# Designing a nanobody against a putative uracil phosphoribosyltransferase

Target, a putative uracil phosphoribosyltransferase from Prochlorococcus: MSMTLRVVIPPHPLISHWLSILRIESTPPPIYAAGLAQIGKWLSYEAIRDWIPYKKEKIITKRGQTEGLLVDQAIPIYVLPNMPGGFELWQGARELIPNSTLCIGKIPNSIENTAGVILYWDQICTGKSLLANLKLVKEQGIQQVQIRVITAVASSQGLKDIGELFPELTIYAACIDPEITETNELVPGIGNPLERLNTRMTEQH

Starting nanobody, numbered sequentially like the target: QVQLVETGGGLVQPGGSLRLSCTASGFTFGKGQMTWYRQAPGKQRELVAVISNSESYTNYTDSVRGRFTISRDNTKNMVYLQMNSLKPEDTAVYYCNVIFSPSWGQGTQVTVSS

Predicted structure:
């Protein structure tokens, strides 16, 4: 018996706008990258609203003392983007979270078990690469409620498979697409990130 | 440092009710989500319920949905778990915790038995 995986799709017209830009076949690579960043920004804003730790402090203004609420920077927050698309999602959010540490490749083996972890996956197709990284985060003693996942688009099947193993997780998405192809690509999807971001390597494979 | 004290457990018959309370000290209002966990003998600790700092989000494990209600009083720095329609499988030690805290309390025993 476990909790049901929570998937949050904020009903914001700006998120829908940028998702549509990502879907348009002819969107140029710089605009595709900007669209990922916009989606990452607004999904991250929602993902941290009731999650990020903060504290009351007395602050000195030009007109006297008052109380303020500040993000508690003593609690570490690690960010792990997949490459290249998750990195572009993260770019839109990098200025929102004042105490985050960017992890490239994988989560370090020795992070604090009290840490927050944000995973940026531009697409959740089969969910296999995300699951592999979630297992590594779990091995650090990180509870699922300490994790946020940000994705532009996810498949129904990928979410089901993640939810079977990580039912206490919360995932923020711009959309859930109904199908994946036999080659594990989302339909209607947002395309192959290497091609859409104009890396010449995707064209040669 | 966060200190957590759970109270309100006890022995109750099936179908009965209990209200658990959690007092958190050293915890600043708005620090994050509060949770209730339980651990039955021979089992791993499982998450039971979660509530956000603003109370706008709650969630429950499937086995207690509709029977348990989590709530909080941020002015008293308290978290509650109202448990209705209790079943023998709800027997466990119940713990509260705040997200991102390494500390656990002693827990409170709930026993559901005829």
């Amino acid at each position: 018996m476990s909790m049901t995986l929570r998937v949050v799709i904020p009903p914001h017209p700006l998120i829908s706008h940028w998702l549509s830009i990502l879907r348009i076949e002819s969107t140029p690579p710089p605009i595709y990258a900007a669209g990922l960043a916009q989606i990452g920004k607004w999904l991250s804003y929602e993902a941290i609203r009731d999650w990020i730790p903060y504290k009351k402090e007395k602050i000195i203004t030009k007109r006297g003392q008052t109380e303020g609420l500040l993000v508690d920077q003593a609690i570490p927050i690690y960010v792990l983007p997949n490459m290249p698309g998750g990195f572009e999602l993260w770019q839109g959010a990098r200025e929102l979270i004042p105490n985050s540490t960017l992890c490239i490749g994988k989560i370090p083996n020795s992070i604090e078990n009290t840490a927050g972890v944000i995973l940026y996956w531009d697409q959740i197709c089969t969910g296999k690469s995300l699951l592999a990284n979630l297992k590594l985060v779990k091995e650090q003693g990180i509870q699922q409620v300490q994790i946020r996942v940000i994705t532009a688009v996810a498949s129904s099947q990928g979410l089901k498979d993640i939810g079977e193993l990580f039912p206490e997780l919360t995932i923020y998405a711009a959309c859930i697409d109904p199908e994946i192809t036999e080659t594990n690509e989302l339909v209607p999807g947002i395309g192959n990130p290497l091609e859409r971001l104009n890396t010449r390597m995707t064209e040669q494979h | 440092q966060v200190q957590l004290v759970e109270t309100g457990g006890g022995l109750v018959q099936p179908g009965g009710s209990l209200r658990l309370s959690c007092t958190a000290s050293g915890f600043t209002f708005g620090k994050g989500q509060m949770t209730w966990y339980r651990q039955a003998p021979g089992k791993q600790r499982e998450l039971v319920a979660v509530i956000s700092n603003s109370e706008s989000y709650t969630n429950y494990t499937d086995s207690v949905r509709g029977r348990f209600t989590i709530s909080r009083d941020n002015t008293k720095n308290m978290v509650y778990l109202q448990m209705n329609s209790l079943k023998p499988e709800d027997t466990a030690v119940y713990y509260c915790n705040v997200i991102f805290s390494p500390s656990w309390g002693q827990g409170t025993q709930v026993t559901v038995s005829s």

All structures and binding effects here are computed predictions, not measurements.

## Trial 1: Y57W

The parent sequence, meaning the best design so far, has no reliable pose, so its CDR2 Tyr57 has no assignable contacts. Which is predicted to bind more tightly, parent or variant?

Result: Neither; they look equivalent, and the parent stays. Trp57 rests against target Arg6, apparently without benefit.

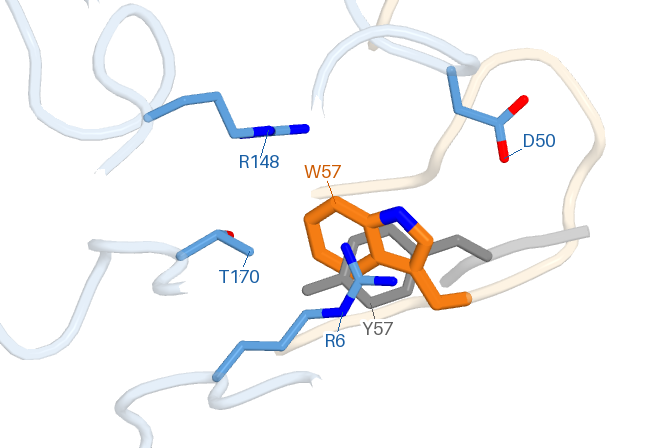
Y57W (old side chain gray, new orange) with target Arg6, Asp50 and Arg148 (blue). Each close-up shows one of several predicted models, with close polar atoms joined by dashes; the text goes by what most predictions agree on, which may be fewer bonds.

## Trial 2: K31M + S56N + F100T

These mutations span all three CDRs of the still unplaced binder. Would predicted binding be better or worse?

Result: Worse, apparently, so they are dropped. No dependable pose emerges to explain why.

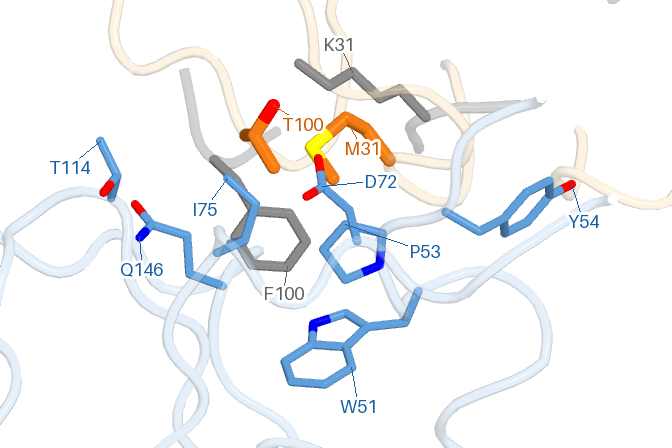
F100T and K31M with target Trp51, Pro53 and Tyr54.

## Trial 3: G30N + S56I

Binder Gly30 (CDR1) and Ser56 (CDR2) have no established partners. Would these mutations be expected to raise or lower binding?

Result: Lower it, most likely. The pose remains uncertain, leaving the cause open, and the parent stays.

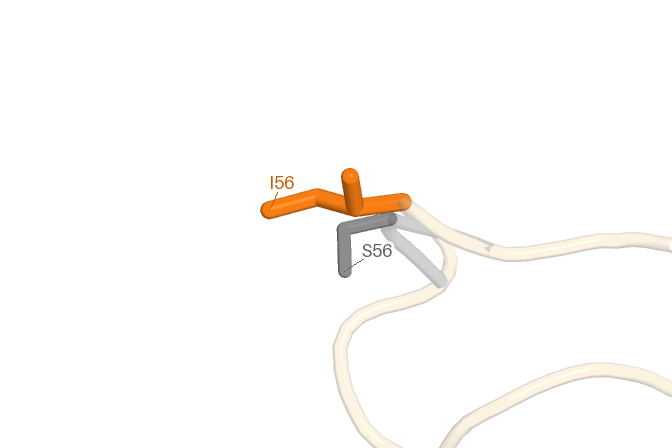
S56I, old binder overlaid on the new pose, with no target residue close enough to draw.

## Trial 4: K31Y + Q33M

Contacts for the binder's CDR1 residues Lys31 and Gln33 are likewise unknown. Is this pair predicted to harm binding?

Result: No, it looks strongly beneficial and gives the new parent sequence. A credible pose appears, with Tyr31 against target Tyr54, Lys56 and Leu69, and Met33 grazing Asp50 and Arg148. The ring plausibly suits this partly hydrophobic patch, though either mutation could contribute.

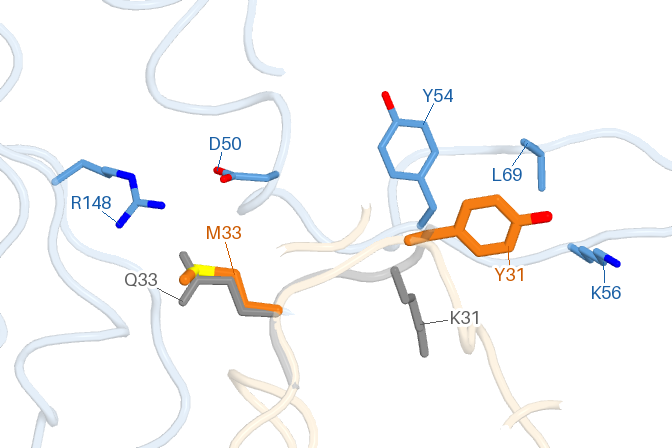
K31Y and Q33M, old binder overlaid on the new pose, with target Asp50, Tyr54, Lys56, Leu69 and Arg148.

## Trial 5: G30S + I99P + F100L + S101G

Binder Gly30 makes no lasting contact. In CDR3, Ile99 lies against target Val145 and Gln146; Phe100 against Trp51, Pro53, Ile75, Ala115, Gly116 and Gln146; and Ser101 brushes Thr114. Does predicted binding get worse or better?

Result: Better, most likely, and all four carry forward. Ser30 stays free, Pro99 meets target Trp51 and Val145, and Leu100 keeps Trp51, Pro53, Gly116 and Gln146. Gly101 and Met33 gain backbone hydrogen bonds with target Thr114 and Asp50 respectively. Rigid proline and flexible glycine may together help seat the loop.

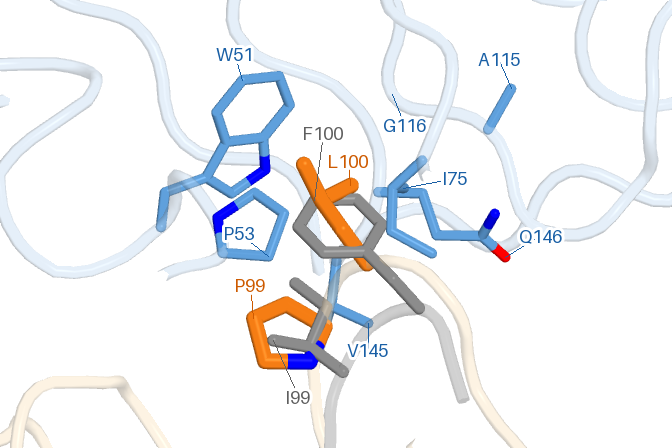
F100L and I99P with target Trp51, Pro53, Val145 and Gln146.

## Trial 6: V50A + N53L + N59I

In CDR2, Val50 grazes target Met3 and Asn53 grazes Asp50, while Asn59 touches Met3 and hydrogen-bonds to the Thr4 backbone. Is the variant a stronger binder in the model?

Result: No, it is far weaker, has no clear pose and is discarded. One possible cause is that isoleucine's side chain cannot replace Asn59's hydrogen bond.

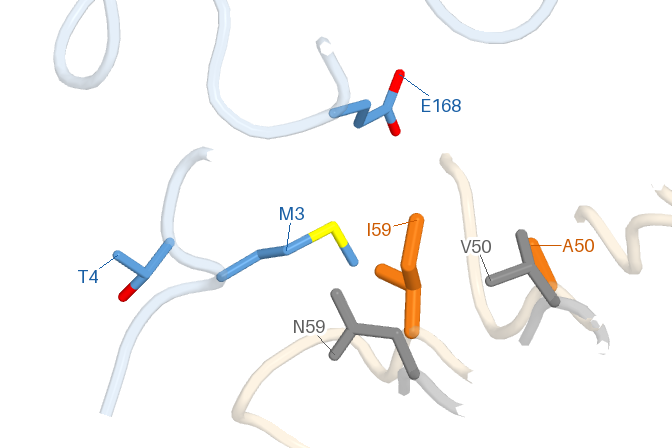
N59I and V50A with target Met3, Thr4 and Glu168.

## Trial 7: Y31P + M33F

Binder Tyr31 packs against target Tyr54 and Leu69, its backbone hydrogen-bonding to Tyr54. Met33 lies against target Asp50, bonded backbone to backbone. Which should bind more tightly, parent or variant?

Result: The parent, by a wide predicted margin, so it stays. Phe33 preserves the Asp50 contacts, but Pro31, lacking both an aromatic ring and a backbone NH, disengages. That loss probably matters, despite a new backbone bond from binder Phe29 to target Tyr54.

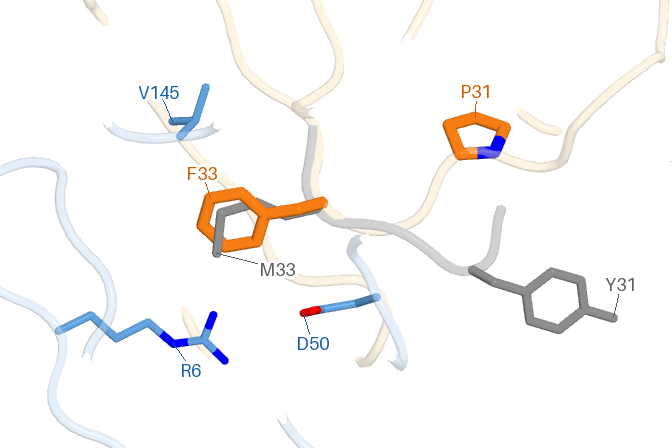
Y31P and M33F, old binder overlaid on the new pose, with target Arg6, Asp50 and Val145.

## Trial 8: Y57M + L100A + G101N

Binder Tyr57 leans on target Arg6, Leu100 covers the Trp51 and Pro53 patch, and Gly101 bonds to Thr114's backbone. Would predicted binding improve or worsen?

Result: It worsens greatly, with no reliable pose, and the parent stays. Alanine may be too small for the patch, though the three effects cannot be separated.

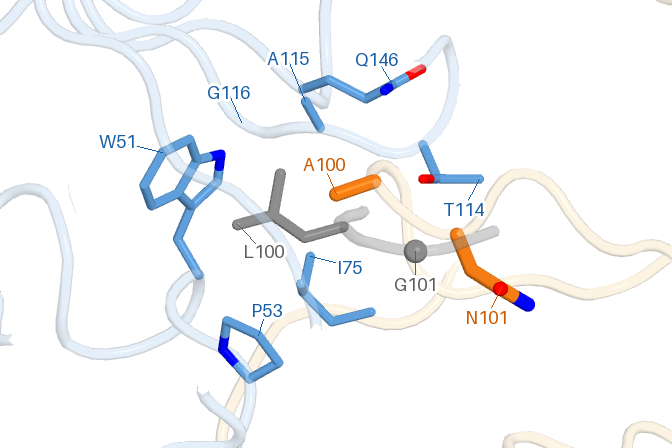
L100A and G101N, overlaid on the earlier design's pose, with target Trp51, Pro53 and Thr114.

## Trial 9: P99D

Binder Pro99 sits against target Trp51 and Val145. Would aspartate be expected to raise or lower binding?

Result: Lower it sharply, most likely; the pose dissolves and the mutation is dropped. Isoleucine and proline both pack here, suggesting that this nonpolar surface tolerates a charge poorly.

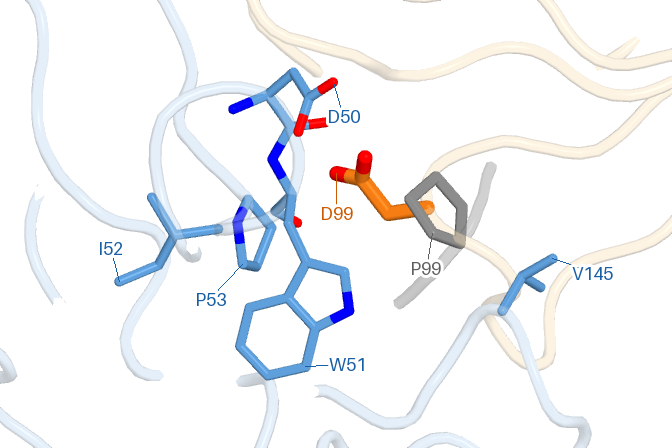
P99D, overlaid on the earlier design's pose, with target Asp50, Trp51 and Val145.

## Trial 10: P102F

In CDR3, Pro102 touches target Thr114. Is phenylalanine likely to harm binding?

Result: No, it is predicted to help, and joins the parent sequence. Phe102 keeps target Thr114 and reaches Gln146. The broader ring probably covers more surface, outweighing the lost contact between binder Pro99 and target Val145.

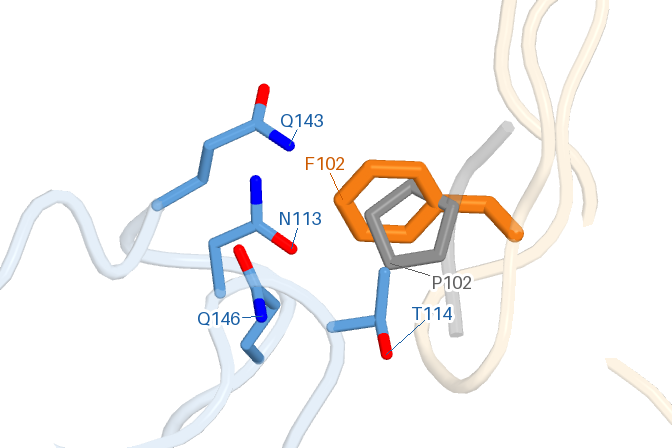
P102F with target Thr114, Gln143 and Gln146.

## Trial 11: Y31W + G32E + S52H + N53Q

Binder Tyr31 rests on target Tyr54 and Leu69. Gly32 and Ser52 skim target Asp50, Ser52 also skims Arg6, and Asn53 packs against Asp50. Does modelled binding get worse or better?

Result: Much worse, with no trustworthy pose, so the parent stays. All four residues grow, which could crowd the interface.

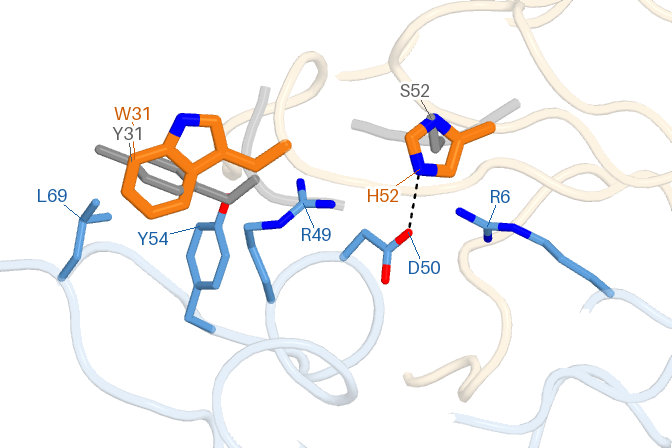
Y31W and S52H with target Arg6, Asp50, Tyr54 and Leu69.

## Trial 12: G26D + T28N + Y31F + Y57H

In CDR1, Gly26 is free, Thr28's backbone hydrogen-bonds to target Tyr54, and Tyr31 contacts Tyr54 and Leu69. Binder Tyr57 meets target Arg6. Is the variant predicted to bind more strongly?

Result: No, far more weakly, and it is set aside. Asp26 stays free, His57 keeps target Arg6, and Asn28 pairs with the Lys56 backbone instead. Phe31 has no stable contact, so CDR1 may have slipped.

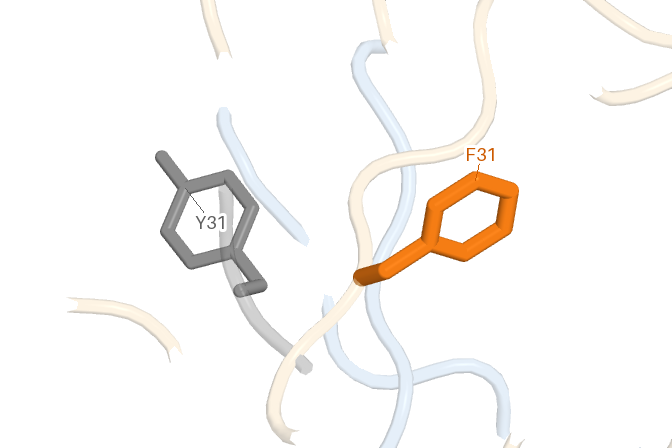
Y31F, old binder overlaid on the new pose, with no target residue close enough to draw.

## Trial 13: Y31M + E55G + G101S

Binder Tyr31 contacts target Tyr54 and Leu69, Glu55 (CDR2) forms a salt bridge with Arg49 near like-charged Glu46, and Gly101 bonds to Thr114's backbone. Which is expected to bind more tightly, parent or variant?

Result: The parent, by far, and it is retained. Met31 keeps both partners, but the salt bridge disappears and Ser101 only brushes Thr114. Binder Leu100 and Phe102 pick up target Ile75, while Phe102 leaves Thr114 and Gln146. The missing bridge and altered CDR3 fit are both plausible causes.

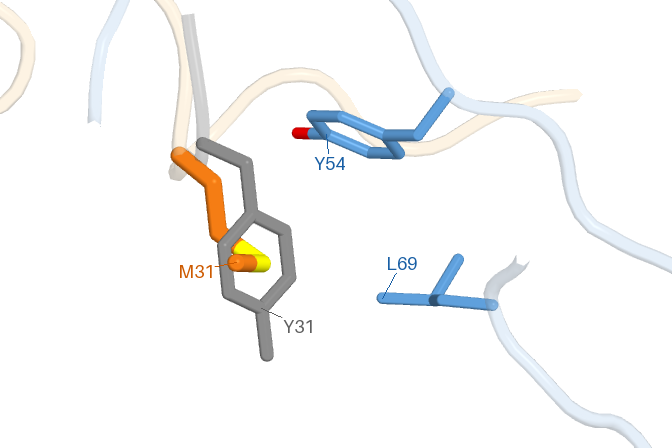
Y31M with target Tyr54 and Leu69.

## Trial 14: Y31D + Y57F + G101N

Binder Tyr31, Tyr57 and Gly101 engage the target's Tyr54 and Leu69 patch, Arg6 and Thr114 respectively. Would the mutations make predicted binding better or worse?

Result: Far worse, with an unresolved pose; the parent stays. Aspartate seems ill suited to the hydrophobic patch, and asparagine might strain CDR3.

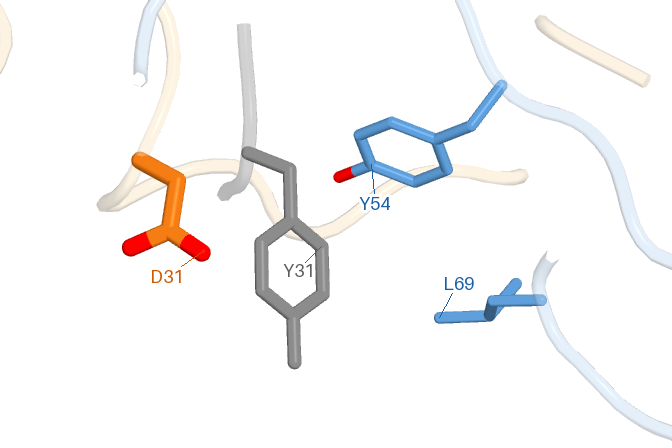
Y31D with target Tyr54 and Leu69.

## Trial 15: V50T + Y57R + N59Y

Binder Val50 grazes target Met3, Tyr57 lies on Arg6, and Asn59 holds Met3 and the Thr4 backbone. Should these mutations raise or lower predicted binding?

Result: Lower it greatly, leaving no convincing pose, so none is kept. Arg57 might repel target Arg6, and bulky Tyr59 might forfeit the Thr4 hydrogen bond.

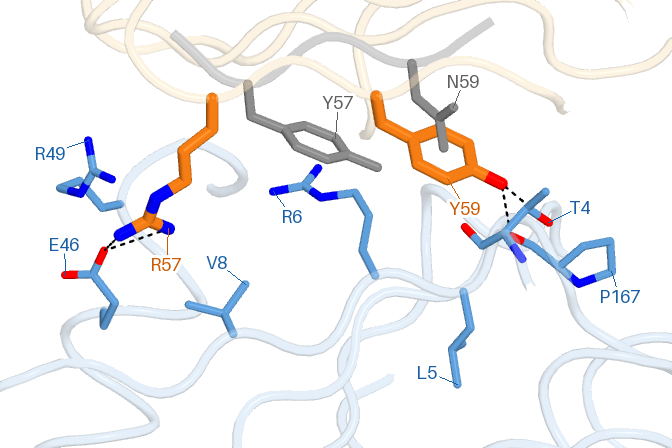
N59Y and Y57R with target Thr4, Arg6 and Arg49.

## Trial 16: G32A + S52M + F102Y

Binder Gly32 and Ser52 lightly touch target Asp50, Ser52 also Arg6, and Phe102 packs against Thr114 and Gln146. Is this set predicted to be harmful?

Result: Yes, likely harmful, and the parent stays. Ala32 still skims Asp50 and Met52 settles against Arg6, but Tyr102 loses Gln146 and only grazes Thr114. Its added hydroxyl may disturb the ring's fit.

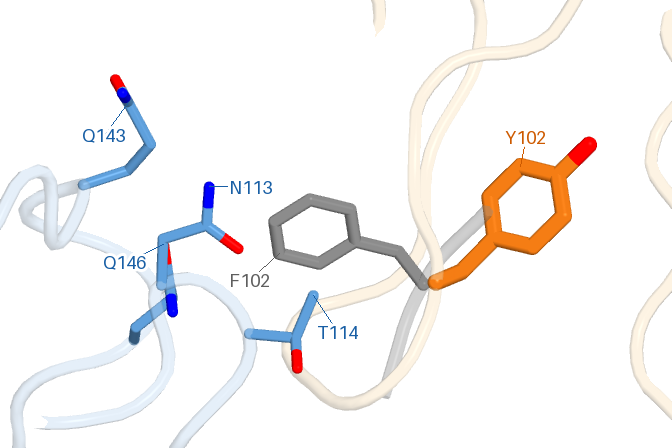
F102Y with target Thr114, Gln143 and Gln146.

## Trial 17: T28V + G32A + S52D

Binder Thr28's backbone hydrogen-bonds to target Tyr54, while Gly32 and Ser52 skim Asp50, and Ser52 also Arg6. Does computed binding get worse or better?

Result: Better, most likely, making this the parent sequence. Val28 bonds to Tyr54's backbone and packs against Tyr54 and Lys55, plausibly helped by a methyl replacing a hydroxyl. Ala32 still skims Asp50. Binder Asp52 sits near like-charged target Asp50, which does not explain the gain.

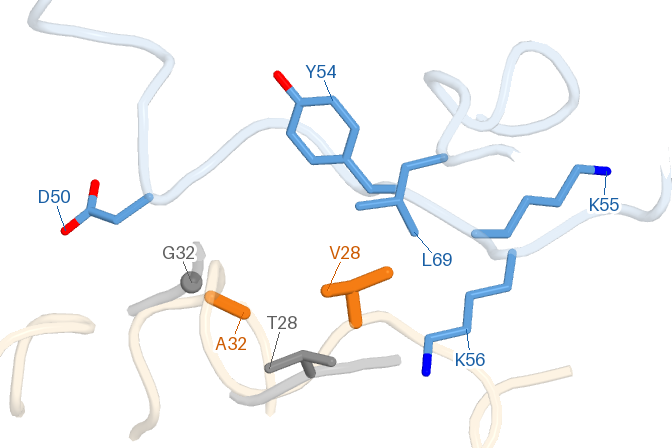
T28V and G32A with target Asp50, Tyr54 and Lys55.

## Trial 18: Y31R + V50Y + D52G + P99N

Binder Tyr31 contacts target Tyr54 and Leu69, Val50 touches Met3, Asp52 neighbors Asp50, and Pro99 rests on Trp51. Is the variant a stronger predicted binder?

Result: No, it is much weaker, cannot be placed reliably and is discarded. Polar side chains at 31 and 99 may undo the hydrophobic packing.

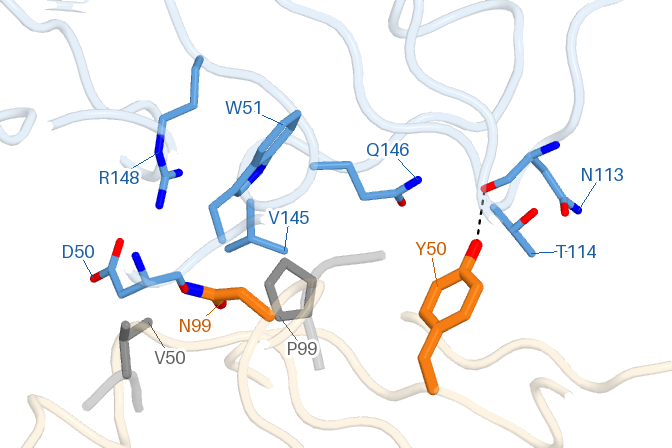
P99N and V50Y with target Asp50, Trp51 and Val145.

## What the predictions favor

The best design comes from trial 17, with a confident pose and far better predicted binding than the start: QVQLVETGGGLVQPGGSLRLSCTASGFVFSYAMMTWYRQAPGKQRELVAVIDNSESYTNYTDSVRGRFTISRDNTKNMVYLQMNSLKPEDTAVYYCNVPLGFSWGQGTQVTVSS

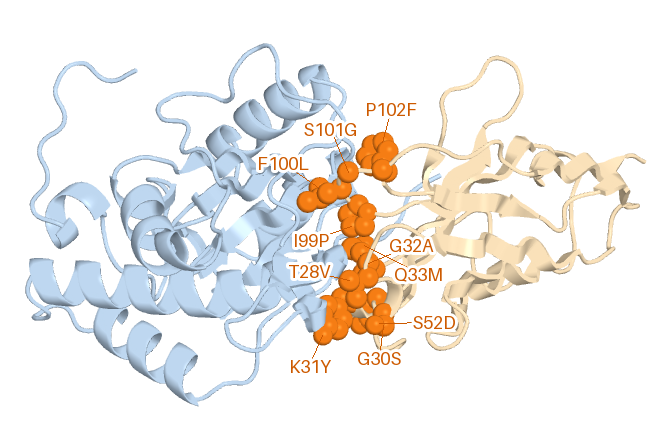
The final complex, target pale blue and binder pale orange, with side chains changed from the start as orange spheres.

In CDR1, the predictions favor nonpolar Val28 and aromatic Tyr31 against the target's Tyr54 region, with backbone bonds from Val28 to Tyr54 and Met33 to Asp50. In CDR3, they favor hydrophobic Pro99 and Leu100 on target Trp51, glycine at 101 bonding to Thr114, and Phe102 across Thr114 and Gln146.

CDR2 supplies the Tyr57 ring on target Arg6 and the Asn59 amide bonding to Thr4. Framework Leu47 and residues 61 to 63 hold the target's N-terminus, while Tyr37 hydrogen-bonds to target Gln143.

The clearest thing to avoid is aspartate at binder position 99. Replacing Tyr31, Asn59 or Gly101, or shrinking Leu100, also accompanies large predicted losses, although always alongside other mutations.